The target is the MPN domain-containing protein from Malassezia.

Target sequence: MGREAPTATLSRLAYQKIVYHAAKYPSATIVGVLVGADESSVDDVIPLTHHWHTLSPMTEAGLAMIEAHLTASRKQMVGVYEVPERLDATEVSSTTSALAKKIGERTSRTPIALMVRGDALLESKLDSLRAQRDGKTVTVQVPSYDTLVSTLTEHVHQGAWKSLADWDDHLENTQLDWLENAAISAL

Starting minibinder sequence: SEEVIKKALKIFKKYKPKLGDPEVQVKALKVFEEMYAFYGEEEALKRFKEFLEKIAKEMEKKRQ

Structure prediction before any mutation:
Amino acid sequence: MGREAPTATLSRLAYQKIVYHAAKYPSATIVGVLVGADESSVDDVIPLTHHWHTLSPMTEAGLAMIEAHLTASRKQMVGVYEVPERLDATEVSSTTSALAKKIGERTSRTPIALMVRGDALLESKLDSLRAQRDGKTVTVQVPSYDTLVSTLTEHVHQGAWKSLADWDDHLENTQLDWLENAAISAL
Amino acid sequence: SEEVIKKALKIFKKYKPKLGDPEVQVKALKVFEEMYAFYGEEEALKRFKEFLEKIAKEMEKKRQ
Repeated sequence: MGREAPTATLSRLAYQKIVYHAAKYPSATIVGVLVGADESSVDDVIPLTHHWHTLSPMTEAGLAMIEAHLTASRKQMVGVYEVPERLDATEVSSTTSALAKKIGERTSRTPIALMVRGDALLESKLDSLRAQRDGKTVTVQVPSYDTLVSTLTEHVHQGAWKSLADWDDHLENTQLDWLENAAISAL
Repeated sequence: SEEVIKKALKIFKKYKPKLGDPEVQVKALKVFEEMYAFYGEEEALKRFKEFLEKIAKEMEKKRQ
């Protein structure tokens, strides 16, 4: 048994929310925050934006709300995810890297930067998930991944992604629950 | 409260000409409401002023 690469477990709910975020905005780069106990365990995500090109003051305000929300619920930001608009992307954008660094500074952690390939999300391939921590590859695991992808394909076709809200959506309609997305039941 | 809203609008009025886009102006006021709900009056007003300063600076850069 050789020395394994570092790993991170992405919960089924976290993966589900990323898939719905990408499905809702398939022609945009989307970004959100990874939530967990530590950098090896991502329990949930909070969708942030589908207008990702720079870290605008509006988006910074959203990040401040996420931080305050997680502090109140005794949870932590452990990283970021990006689903790039460009299909040929091999890593997260420099803006997303800067966001990850900001999270690491505020949490005194080495954050996960997760790139998700939008064209491969529902093809039952974990190589659609590419994570780095401190510039080094992290192996991503999702419990019962093949079963989850099959179920998610059906739910995406049925329009389940419509209920997912990010911070940008919340600014258009403050009744939308972007911090918990409680209408989304874990599969 | 009404008194907090008046204080926030006074701060906002100073920055309104520099924000430009009416959509940005409306969203900025929504951000204040979130800040107030979460941080309380004193902290929300402080953070709102800082937030408006950042937006104004960003909009000035876009005009260059």

All structures and binding effects described here come from computation, not measurement.

The first step, F51M, is predicted to bind worse than the starting design. Phe51, on the binder's third helix, rests against the target's Pro57, Met58 and Ala61. Methionine is also hydrophobic, but a flexible chain probably covers this patch less well than a flat ring. The variant has no reliable docked position, so the start remains the working design.

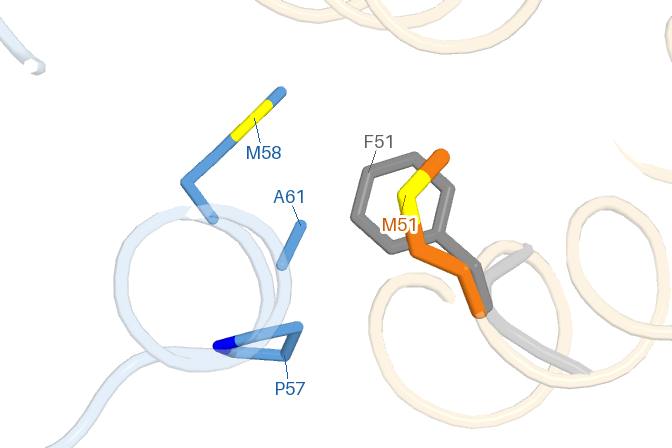
F51M laid onto the earlier pose, with the old side chain gray, the new one orange, and target residues Pro57, Met58 and Ala61 blue. Each close-up shows one of several predicted models, with close polar atoms joined by dashes; the discussion ignores those that don't recur across predictions.

E33L, on the binder's second helix, also makes predicted binding worse. Glu33 has no steady contact with the target, and with leucine the complex becomes too uncertain to read. The replacement removes a negative charge, but the contacts do not explain the loss.

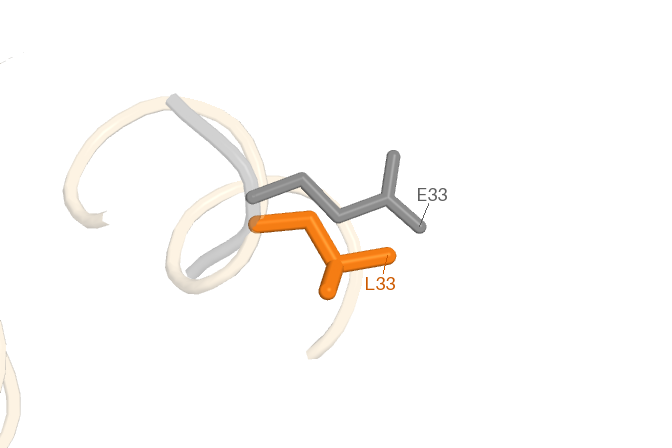
E33L, with no target residue near enough to be drawn.

With F51Y, the design is expected to bind worse. Tyrosine keeps the ring that meets the target's Pro57, Met58 and Ala61, yet the binder can no longer be placed with confidence. The added hydroxyl may lack room or a hydrogen-bonding partner on this nonpolar surface.

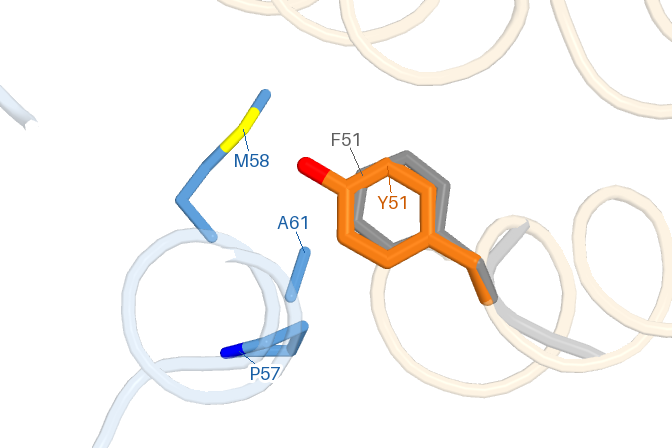
F51Y overlaid on the earlier pose, beside target residues Pro57, Met58 and Ala61.

Modelled binding is worse for M35L. The binder's Met35, on the second helix, only grazes the target's Met65, and the leucine variant gives no dependable complex. Leucine's shorter, branched shape might alter the local packing, though so light a contact is thin evidence.

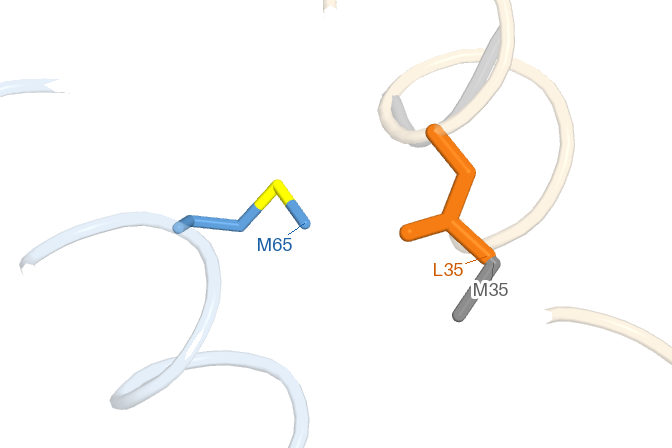
M35L on the earlier pose, with the target's Met65.

The replacement A28P is predicted to bind worse. Ala28 lies within the binder's second helix, just brushing the target's Met58, and with proline the docking is unresolved. Proline lacks the backbone hydrogen-bond donor that a helix needs, so it may distort this part of the binding face.

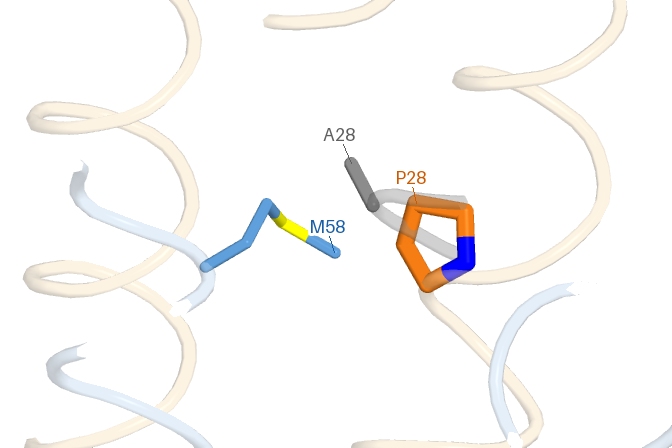
A28P near the target's Met58.

F51V gives worse computed binding than the working design. Valine is short and favors helices less than phenylalanine does, and it probably cannot span the target's Pro57, Met58 and Ala61. No trustworthy pose is available to confirm this.

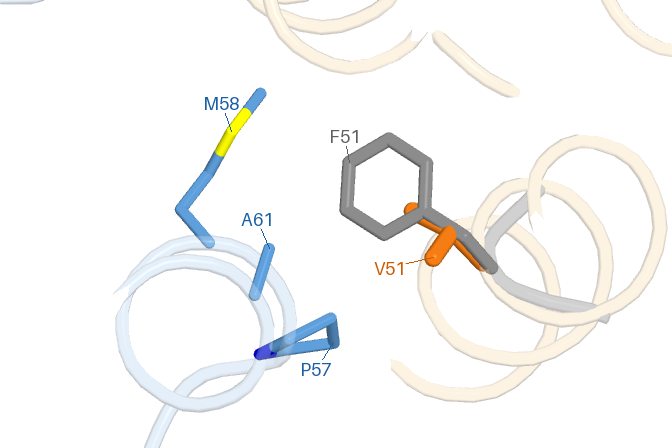
F51V superimposed on the earlier pose, facing target residues Pro57, Met58 and Ala61.

For A28L, the prediction is again worse binding. A larger side chain could in principle build on alanine's faint contact with the target's Met58, but no well-defined complex emerges. Taken with the proline result, this suggests that binder position 28 suits a small residue that sits easily in a helix.

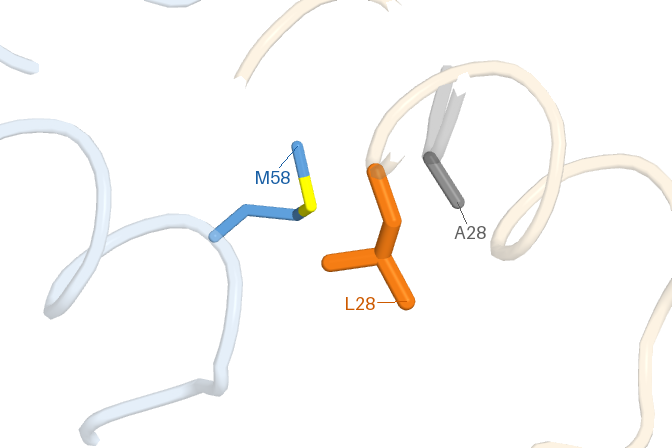
A28L alongside the target's Met58.

F51W is expected to bind worse too. Tryptophan offers the target's Pro57, Met58 and Ala61 a larger ring system, but leaves the binder's placement in doubt. Since flexible, smaller, more polar and bulkier side chains all fall short, the patch seems to select for phenylalanine's shape as well as its hydrophobicity.

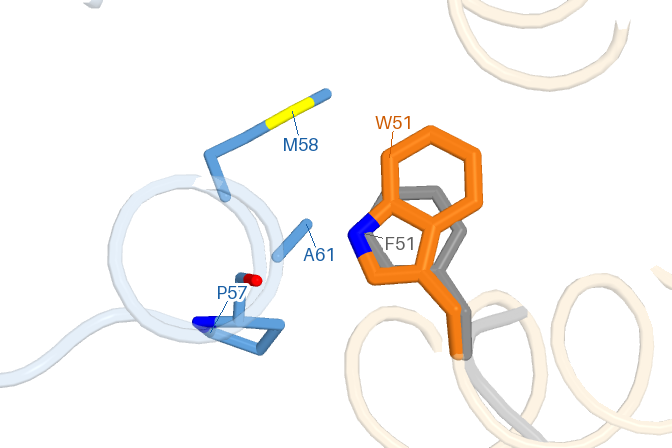
F51W set on the earlier pose, with target residues Pro57, Met58 and Ala61.

E58T worsens predicted binding. The binder's Glu58, on the third helix, lies against the target's Pro57, whereas threonine's contacts cannot be assigned reliably. A short side chain branched close to the backbone may lose that packing or weaken the helix.

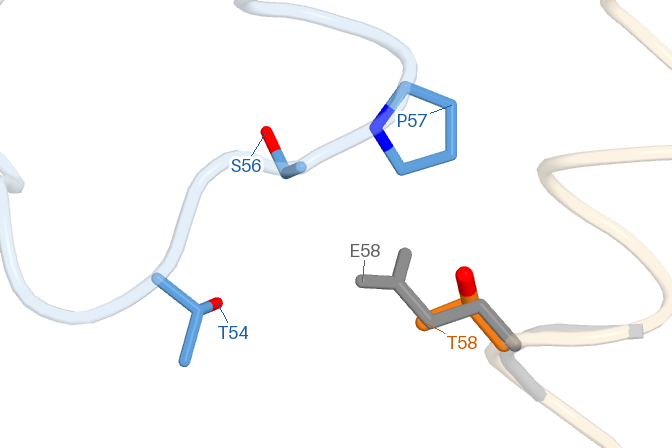
E58T laid onto the earlier pose, near target residues Thr54, Ser56 and Pro57.

The E34F variant is modelled to bind worse. Glu34, on the binder's second helix, touches the target's Met65 and hydrogen-bonds to its His170. Phenylalanine cannot make that bond and may be too bulky here, but without a settled pose this step cannot separate the two effects.

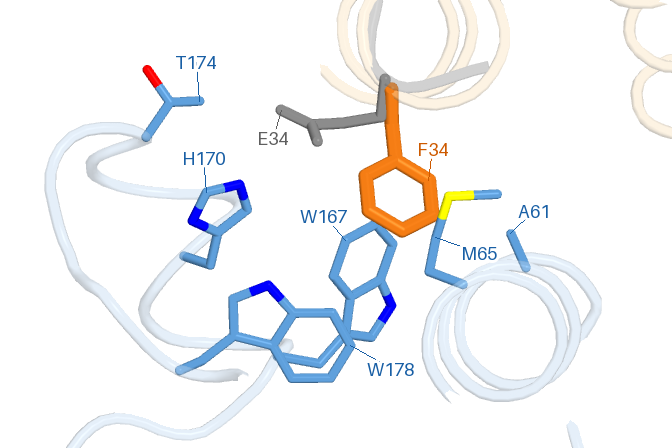
E34F on the earlier pose, among target residues including Met65, Trp167 and His170.

E58R likewise yields worse computed binding. Arginine is long enough to mimic glutamate's packing on the target's Pro57, but it reverses the charge, and no convincing arrangement results. Threonine also removes the negative charge, so that charge may matter, although no salt bridge points to why. The working design is still the start.

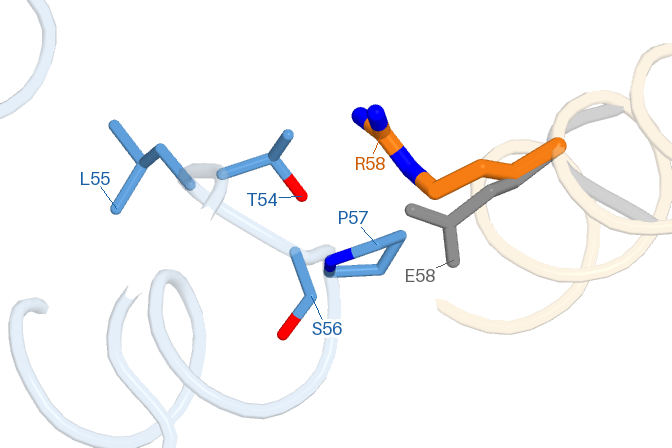
E58R overlaid on the earlier pose, with target residues Thr54, Leu55, Ser56 and Pro57.

With A37K, the design is predicted to bind far better, and this becomes the working design. At this step neither alanine nor lysine, on the binder's second helix, holds a steady contact with the target. The one gain is nearby, where the binder's Glu34 now also leans on the target's Trp167. Lysine might stabilize the helix by pairing with the binder's Glu33 or Glu34, about a turn away, but the contacts do not account for so large an effect.

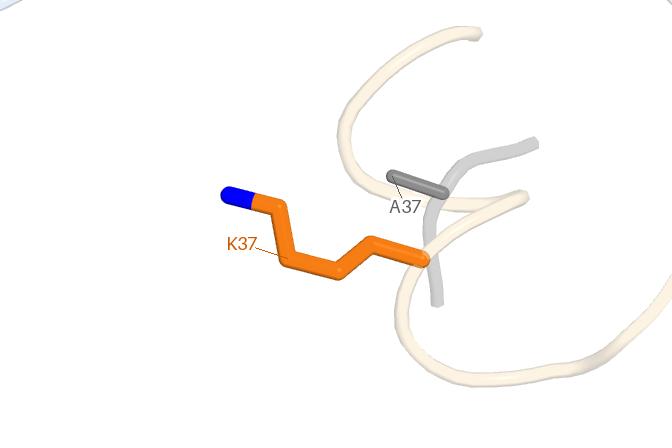
A37K, with no target residue close enough to show.

E34A is expected to bind better than the working design, and is carried forward with Lys37. Glutamate touches the target's Met65, Trp167 and His170, hydrogen-bonding to the histidine, while alanine keeps only the Trp167 contact.

The neighboring residues adjust. The binder's Lys30 trades a hydrogen bond to the backbone of target Leu171 for a salt bridge with target Glu172. Binder Val31 gains a contact with Leu171 as binder Lys27 loses one, and binder Glu33 hydrogen-bonds to target Thr174. The binder's Glu23 also no longer sits near the like charge of Glu172. A small side chain plausibly lets the helix seat more comfortably, which would make bulk the likelier problem with phenylalanine here.

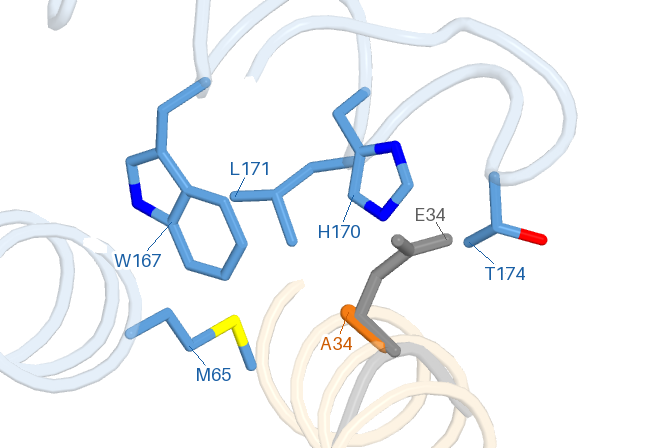
E34A with the old binder laid onto the new pose, showing target residues Met65, Trp167, His170, Leu171 and Thr174.

K27E makes modelled binding far worse and is not kept. Lys27, on the binder's second helix, rests on the target's Met58. With glutamate the binder docks differently, and the new side chain hydrogen-bonds to the target's His170 and touches its Thr174. Those contacts belong to another arrangement, so they do not add to the existing interface. Charge reversal may contribute, since Lys27 pairs with the target's Glu172 in the starting design.

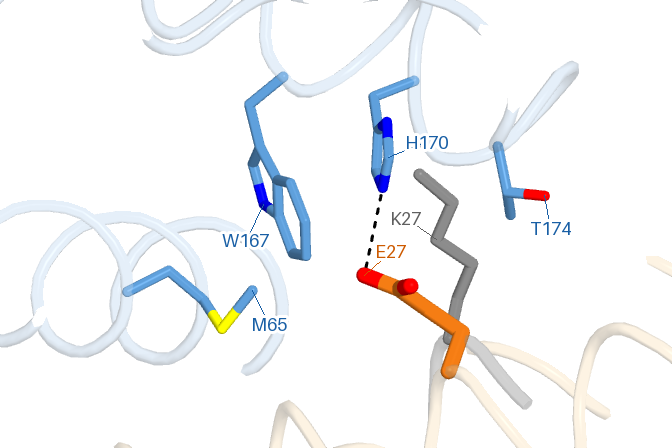
K27E with the old binder superimposed on the new pose, among target residues Met65, Trp167, His170 and Thr174.

I55L is predicted to bind better and joins the working design. On the binder's third helix, isoleucine and leucine both lie against the target's Pro57 and Met58, so the partners alone do not explain the gain. Leucine branches farther from the backbone and favors helices more, which may improve the fit or steady the helix.

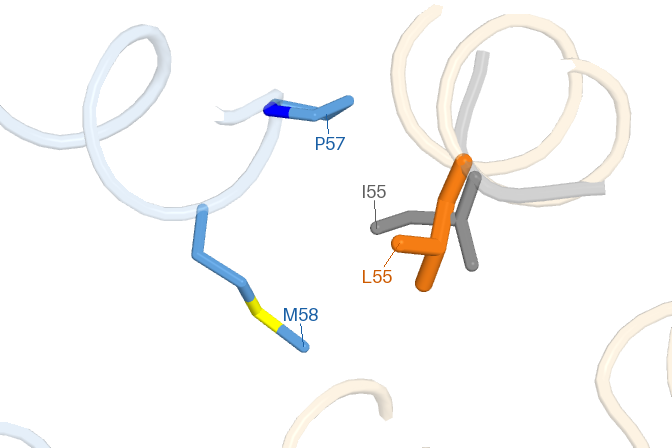
I55L beside the target's Pro57 and Met58.

For K27L, computed binding is far worse, so lysine stays. The binder again adopts a different pose, with Leu27 against the target's Trp167 and His170 instead of its Met58. An acidic and a hydrophobic replacement both shift the docking, suggesting that lysine's long chain and positive tip together help set the orientation.

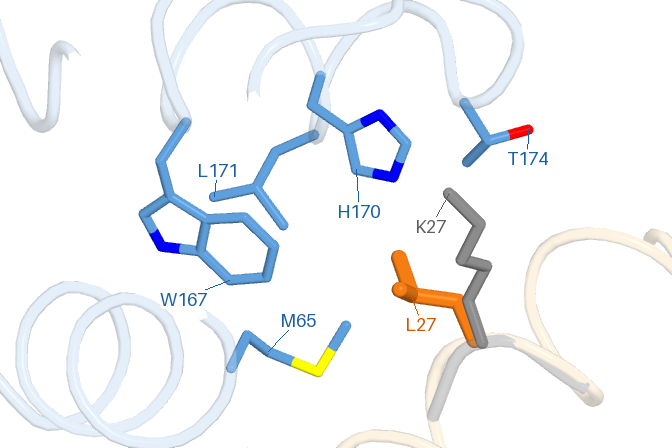
K27L with the old binder placed on the new pose, showing target residues Met65, Trp167, His170, Leu171 and Thr174.

The best design of the series carries A37K/E34A/I55L. It is predicted to bind far better than the start, with a confidently modelled interface.

Final sequence: SEEVIKKALKIFKKYKPKLGDPEVQVKALKVFEAMYKFYGEEEALKRFKEFLEKLAKEMEKKRQ

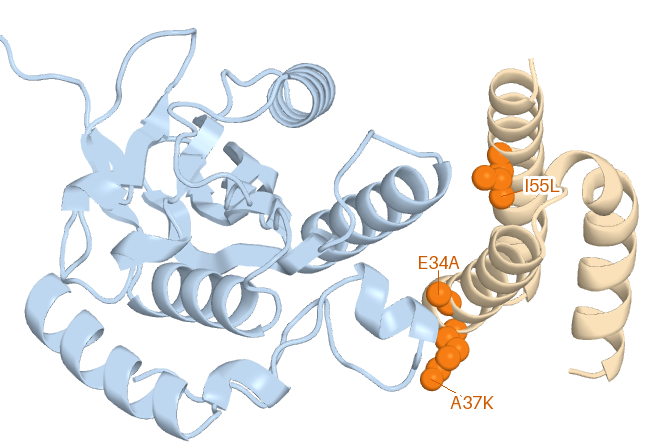
The whole final complex, target pale blue and binder pale orange, with the side chains of A37K/E34A/I55L as orange spheres.

The predictions favor a binder that covers two regions of this target. Around the target's Pro57 and Met58, they favor well-fitted hydrophobic side chains from the third helix: phenylalanine at 51 and leucine at 55. The binder's Glu58 also meets Pro57, its Lys27 meets Met58, and its Lys54 forms a salt bridge with target Glu60.

The second helix covers the other region. Binder Met35, Phe38 and Tyr39 gather on target Met65, with Phe38 reaching the target's Ala68, His69 and Leu179. A small alanine is preferred at 34, against target Trp167. Binder Lys30 and Val31 cover target Leu171, and Lys30 pairs with target Glu172. Polar side chains suit 33 and 37, where glutamate and lysine both hydrogen-bond to target Thr174 in the final model. Binder positions 30, 31, 38, 39 and 54 are never varied, so their roles rest on modelled contacts alone.

The predictions disfavor exchanging Phe51 even for its aromatic relatives, putting leucine or proline at 28, or placing a bulky ring at 34. They also argue against leucine at 33 or 35, threonine or arginine at 58, and especially glutamate or leucine in place of Lys27.